User: A histidine sits among the strands and loops of this site on a DUF3168 domain-containing protein from Alphaproteobacteria, the target for a nanobody.

Target: MESALIAELLAAPSVKAKVVKRINWVRRPQGEALPAIVLHVIDRTPDVHHGGASGVVQARVQVDCWAASYAAAKSLARAVETALTARAFSRGAVRFDVILSIAERDDSFEEAGKPVFRTSLDLMVHHAAAS

Starting nanobody: EVQLVESGGGVVQPGGSLRLSCVASRIDFSKRIMAWYRQTPGNQRDWLATILSNGRTYYADSVKGRFTVSRDNAKNTVYLQMNSLRPEDTALYYCRDYNTNYWGQGTLVTVSS

Predicted complex (target, then binder):
């Protein structure tokens, strides 16, 4: 699931143009330029119902869109939503059935005396192995 | 507690058609994202189609052009119209409510000559 999400984001021209290859799981590398994306798996639950395992996994993924301005963080968040949500797709060995955007939050921080902005998307990711 | 009931399965010859129904209860159906899956013994459930609350639809490549998902919010029902059926479409068909991660009991479709 994790590498497939990065690959799909990098395949989206509007995302790639903003972050180039600055997409990481868990931590933003020290000194990495902005804009950048950091993803976190918040929760992962296999779906088991009626007659055993369905093979479908539900994951909650937080996507942090970091930028040097509020407008740039929001613009990156919109590009991420367009690339991932309201569509079904396969990437590598992963089938993504649907990705739902269920929450959005804005924050600001200071890094080396300069403001840095973060828009966080909370995504519900339904996925399985590609057949 | 969400309840989903699939119906409309049966035996059909290759090239035939069936319409499956899934009736939902105990949910605000108009706001739900609904999907159809199928499963053969010993395999994971395969995604077929999704219908968003706004009516937009998505299909797996294996069924695109042959299957159509639709919804009737007044009847709390999602449908799967299956045309040009093939023996490989033989499976147990499930509907799903993505908002609560809940499945129906399934309805069996058998396509045989």
């Amino acid at each position: 699931m994790e590498s497939a999400l990065i690959a799909e984001l990098l395949a989206a021209p509007s995302v790639k143009a903003k972050v180039v290859k600055r997409i990481n799981w868990v931590r933003r590398p020290q000194g990495e330029a902005l804009p950048a994306i950091v993803l976190h798996v918040i929760d992962r639950t296999p779906d088991v119902h009626h007659g055993g395992a369905s093979g479908v996994v539900q994951a909650r993924v937080q996507v942090d869109c970091w930028a040097a301005s509020y407008a740039a963080a929001k613009s990156l968040a919109r590009a991420v939503e367009t690339a991932l949500t309201a569509r079904a797709f396969s990437r590598g060995a992963v089938r993504f059935d649907v990705i739902l955007s269920i929450a959005e939050r804005d924050d600001s921080f200071e890094e080396a005396g300069k403001p840095v902005f973060r828009t966080s998307l909370d995504l519900m990711v339904h996925h399985a192995a590609a057949s | 507690e969400v309840q989903l009931v699939e119906s409309g399965g049966g035996v059909v010859q290759p090239g035939g058609s069936l319409r499956l129904s899934c009736v939902a209860s105990r949910i605000d159906f108009s706001k739900r994202i609904m999907a159809w899956y199928r499963q053969t013994p010993g395999n994971q459930r395969d995604w077929l189609a999704t219908i968003l609350s706004n009516g937009r639809t998505y299909y797996a490549d294996s069924v695109k052009g042959r299957f159509t998902v639709s919804r009737d919010n007044a009847k709390n029902t999602v449908y799967l119209q299956m045309n040009s059926l093939r023996p490989e479409d033989t499976a147990l068909y499930y509907c799903r409510d993505y908002n609560t991660n809940y499945w129906g009991q399934g309805t069996l479709v058998t396509v045989s000559s």

What meets that histidine?

Advisor: Target H126 meets the nanobody's CDR3 loop, with each chain numbered sequentially. All structures and binding effects here are computed predictions, not laboratory measurements.

User: Trial 1 is R96->P in CDR3. The arginine forms a salt bridge with target D47 and a hydrogen bond with H126.

Advisor: The modelled interface deteriorates, with no reliable pose. Proline can make neither bond and may also distort the loop.

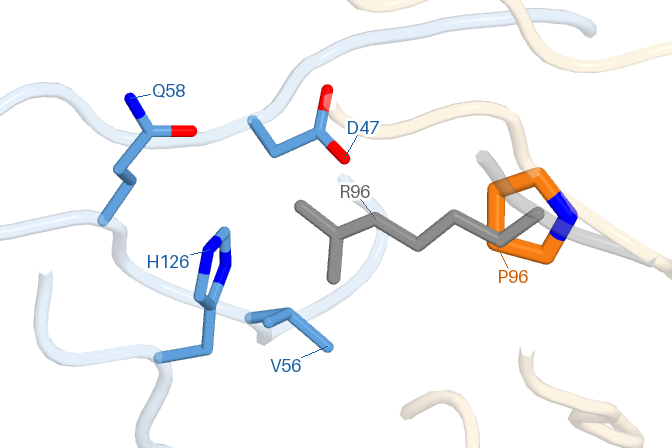
R96->P (old side chain gray, new orange) is overlaid on the earlier pose near target D47 and H126 (blue). Each close-up shows one of several predicted models, with close polar atoms joined by dashes; the discussion ignores those that don't recur across predictions.

User: What about trial 2, Y58->T in CDR2, where tyrosine packs against target A86?

Advisor: The predicted effect is positive, making this the best design so far. Threonine only grazes A86, so contacts don't explain the gain.

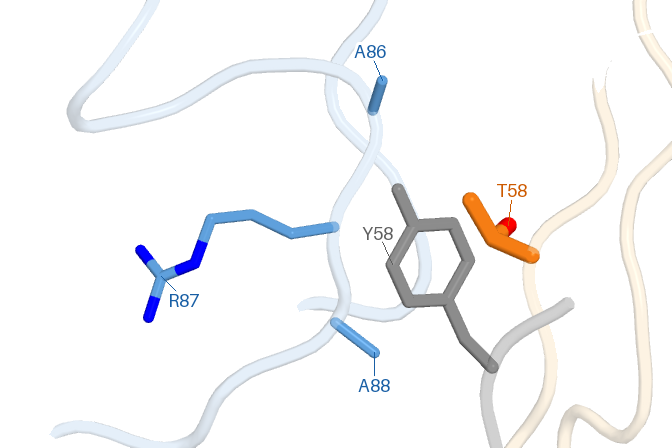
Y58->T is shown with target A86, R87 and A88.

User: Trial 3 combines R56->Y, Y98->G and N101->D. R56 brushes target A86, Y98 packs against target V98, L100 and H126, and N101 against target Q58.

Advisor: The modelled interface deteriorates sharply and no dependable pose emerges. Losing Y98's ring may matter, but these changes can't be separated.

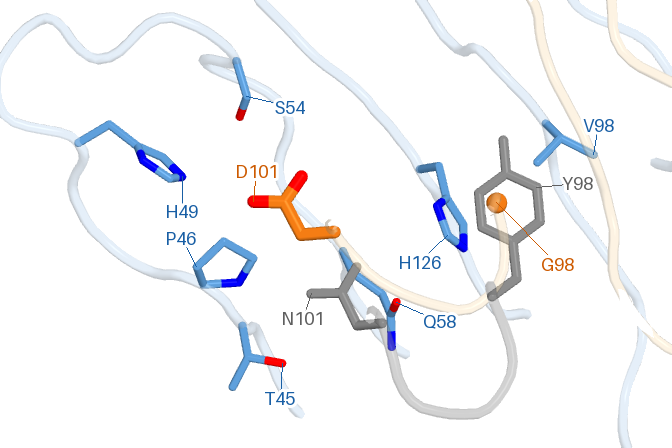
Y98->G and N101->D appear with target Q58, V98 and H126.

User: Trial 4 is Y102->G, at a CDR3 position without lasting target contact.

Advisor: The modelled interface improves, and the change stays. Glycine makes no stable contact either, and N101 loses its packing against target Q58. Added loop flexibility is one possible reason for the gain.

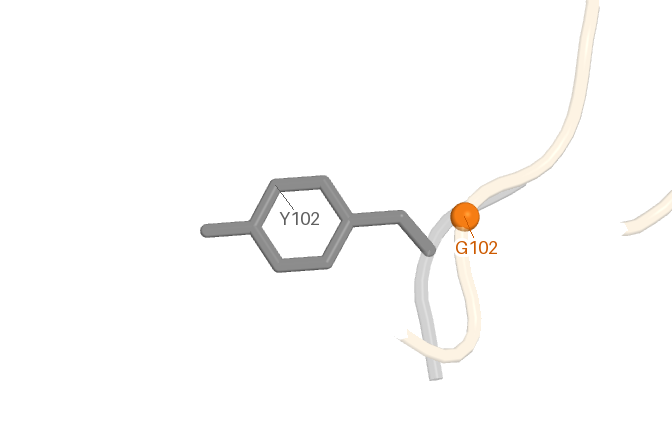
Y102->G is shown with no target residue close enough to draw.

User: In trial 5, L52->F replaces a CDR2 leucine that skims target A86 and L100.

Advisor: The predicted effect is positive, so F52 is carried forward. It packs against target A86 and V98, its broad ring probably covering this nonpolar patch better. R56 gains a hydrogen bond to A86's backbone, and N101 regains target Q58.

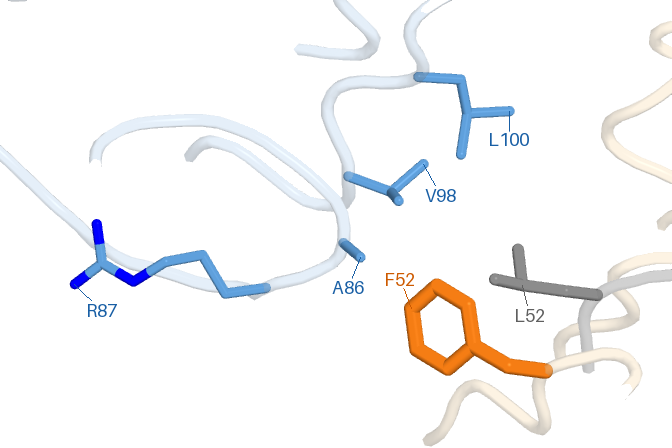
L52->F is shown with target A86, V98 and L100.

User: Trial 6 brings I33->D, F52->Y and R96->G. I33, in CDR1, rests on target L100, and F52 on A86 and V98. R96 now only brushes target D47, V56, Q58 and H126.

Advisor: The predicted effect is strongly negative, without a trustworthy pose. A charge beside nonpolar L100 could be costly, as could removing the arginine.

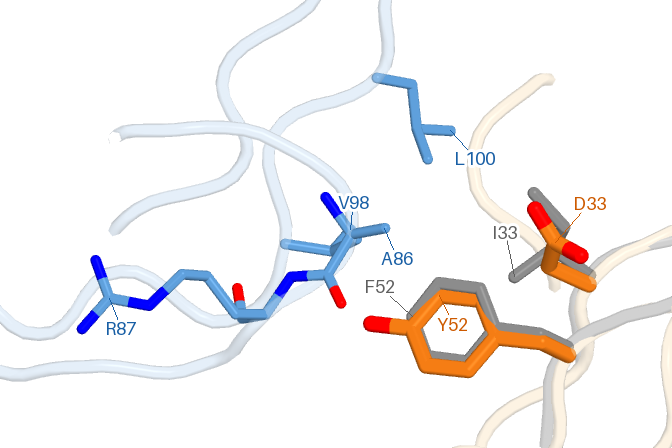
F52->Y and I33->D are overlaid on the earlier pose near target A86, V98 and L100.

User: Trial 7 joins R56->S, R96->Y and Y98->L. R56 bonds to target A86's backbone, R96 keeps its light contacts, and Y98 packs against target V98 and H126.

Advisor: The modelled interface deteriorates. S56 has no lasting contact, but Y96 packs against and hydrogen-bonds to H126, and L98 keeps tyrosine's partners. Binder Y37 and W103 gain packing on target V56, and T50 on target V98. These contacts don't readily explain the decline.

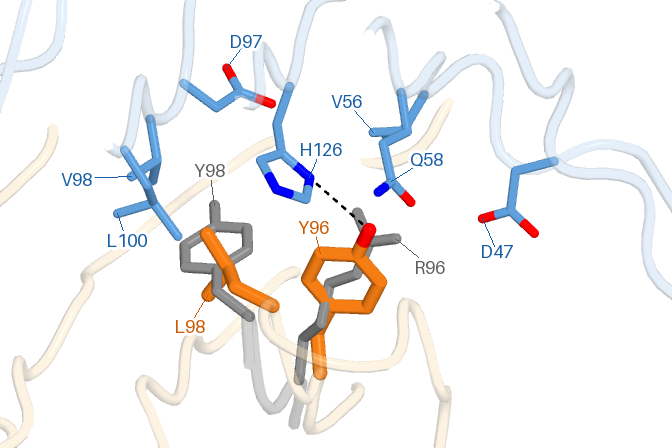
Y98->L and R96->Y appear with target D47, V98 and H126.

User: And trial 8, T57->L, where the CDR2 threonine has no consistent target contact?

Advisor: The predicted effect is neutral, so T57 stays. Leucine finds no partner either, though binder W103 picks up target H49.

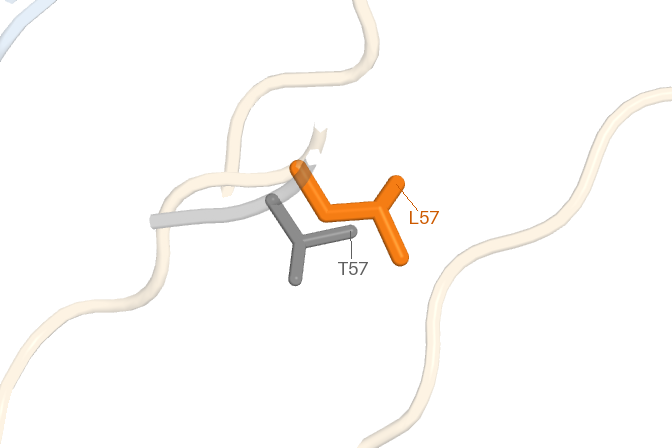
T57->L is shown with no target residue within drawing range.

User: Trial 9 is R96->Q alone, replacing the arginine that grazes target D47, V56, Q58 and H126.

Advisor: The modelled interface deteriorates severely, leaving the pose uncertain. Arginine's charge near acidic D47, or its role in shaping CDR3, may matter more than those light contacts suggest.

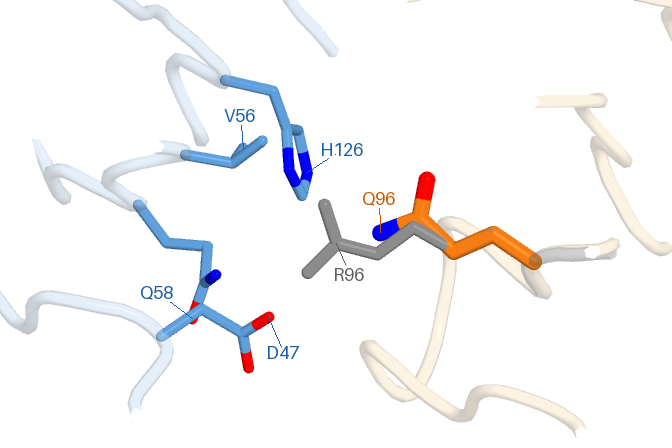
R96->Q is overlaid on the earlier pose near target D47, Q58 and H126.

User: Trial 10 changes N101->S, where asparagine lies against target Q58.

Advisor: The modelled interface is about the same, and N101 remains. Serine hydrogen-bonds to Q58, suggesting that either small polar side chain suits this spot.

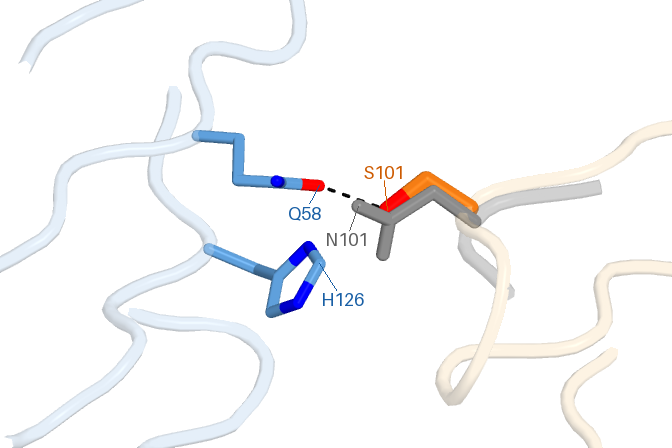
N101->S is shown with target Q58 and H126.

User: Trial 11 takes F52->Y by itself, altering the ring against target A86 and V98.

Advisor: The predicted effect is neutral, and F52 stays. Tyrosine packs against A86 but not V98, and N101 loses target Q58. The hydroxyl seems tolerated, which points to the other changes, or the combination, in trial 6.

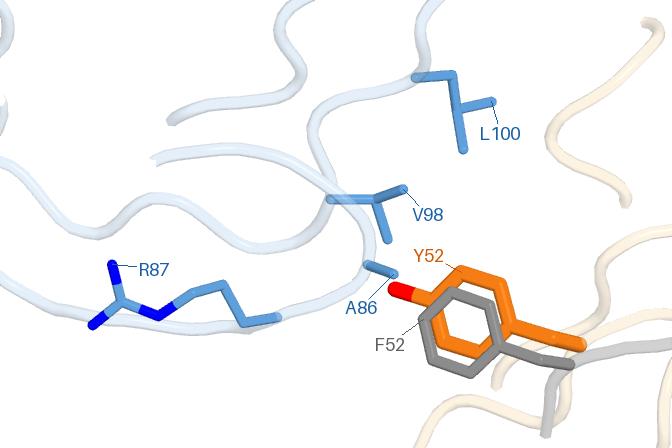
F52->Y is shown with target A86, V98 and L100.

User: Trial 12 combines F52->T, R96->L and Y98->R. F52 covers target A86 and V98, R96 skims D47 and its neighbours, and Y98 meets V98 and H126.

Advisor: A large negative effect is predicted, with no credible pose. Stripping aromatic rings from a nonpolar surface and moving the positive charge could both contribute.

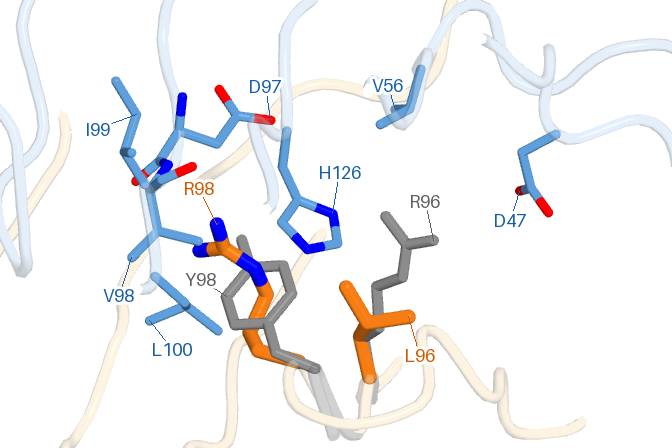
Y98->R and R96->L are overlaid on the earlier pose near target D47, V98 and H126.

User: What does F52->N do in trial 13, replacing the ring on target A86 and V98?

Advisor: The modelled interface deteriorates greatly. Asparagine hardly reaches A86, R56 loses its backbone bond there, and N101 loses target Q58. A small polar group probably leaves the patch poorly covered.

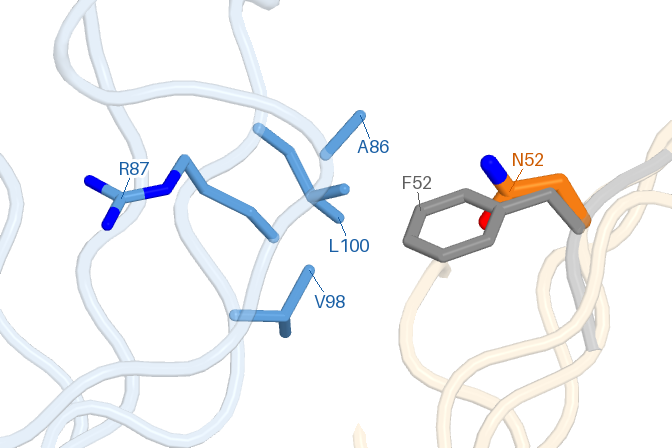
F52->N is shown with target A86, V98 and L100.

User: Trial 14 is R56->N, where arginine hydrogen-bonds to target A86's backbone.

Advisor: The modelled interface is essentially unchanged, so R56 remains. Asparagine holds no stable contact, suggesting that this bond is dispensable.

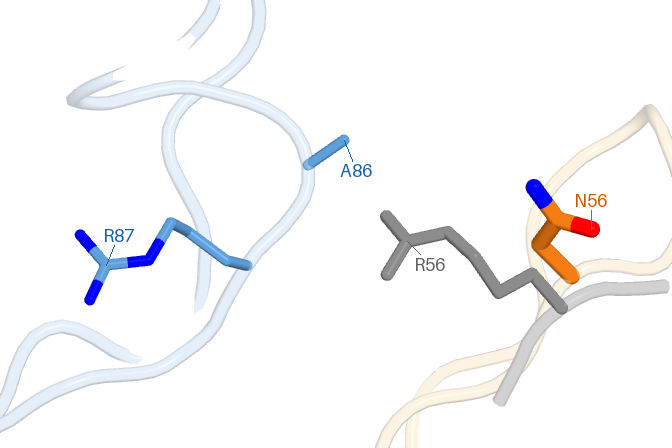
R56->N is shown with target A86 and R87.

User: Trial 15 groups F52->L, T57->A and Y98->F. F52 lies on target A86 and V98, T57 has no regular partner, and Y98 lies on V98 and H126.

Advisor: The predicted effect is markedly negative. L52 just grazes A86, A57 has no partner, and F98 keeps tyrosine's packing. R56 loses its backbone bond, while R96 gains a hydrogen bond to target H126. Reversing trial 5 probably hurts, though the other changes may contribute.

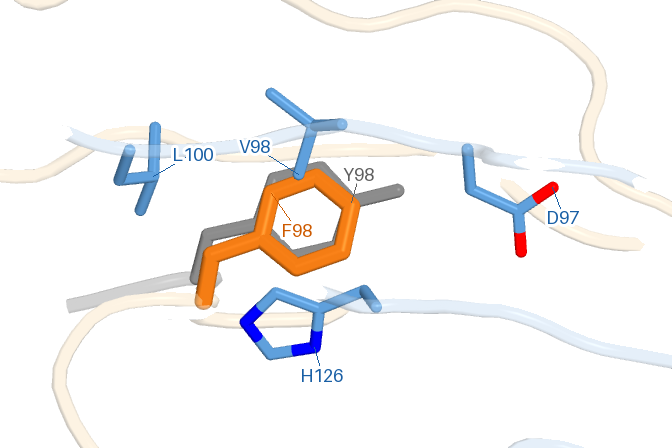
Y98->F is shown with target V98, L100 and H126.

User: Trial 16 combines R32->S in CDR1, R56->K and T57->L. Only R56 has a consistent contact, with target A86's backbone.

Advisor: The modelled interface improves, and all three are kept. K56 preserves the backbone bond, S32 and L57 have no lasting contacts, and binder W103 gains packing on target V56. T57->L alone is neutral, but no single change can be credited.

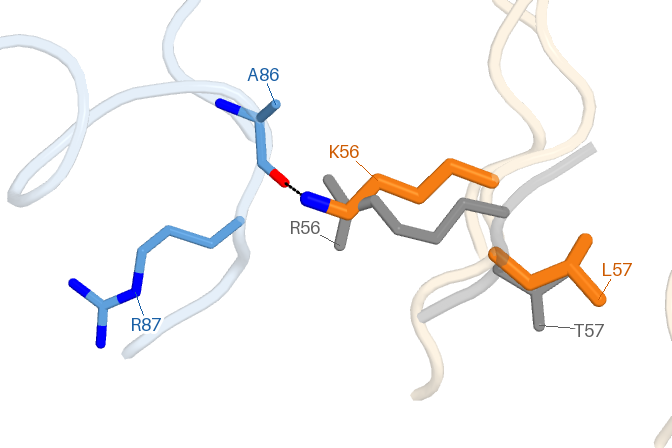
R56->K and T57->L appear with target A86 and R87.

User: Which design is best overall?

Advisor: Trial 16's, carrying R32->S, L52->F, R56->K, T57->L, Y58->T and Y102->G. Its modelled interface is confident and greatly improved over the start.

Final nanobody: EVQLVESGGGVVQPGGSLRLSCVASRIDFSKSIMAWYRQTPGNQRDWLATIFSNGKLTYADSVKGRFTVSRDNAKNTVYLQMNSLRPEDTALYYCRDYNTNGWGQGTLVTVSS

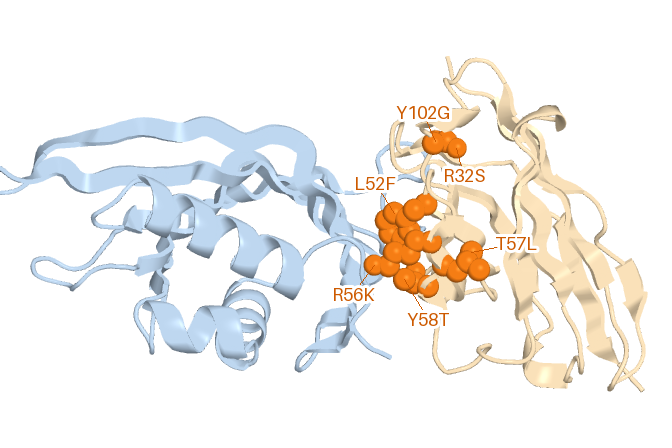
The final complex shows the target in pale blue, the binder in pale orange and changed side chains as orange spheres.

User: What does this target want from a binder?

Advisor: The predictions favor an aromatic ring at binder position 52, over target A86 and V98, and arginine at 96, near target D47. Nonpolar I33 covers target L100 and Y98 covers V98 and H126, though neither is changed alone. Small polar residues suit 101, position 56 tolerates some variety, and threonine at 58 and glycine at 102 are preferred to tyrosine.

The framework, never varied, supplies much of the modelled interface. Binder D46 forms a salt bridge with target R95, Y37 and W103 hydrogen-bond to target D97 and D47 respectively, and W47 packs against target A88 and D97. Binder Q39, Q44 and R45 bond to the target's backbone.

The predictions argue against replacing R96, putting a small polar residue at 52, or assuming that more contacts make a better design.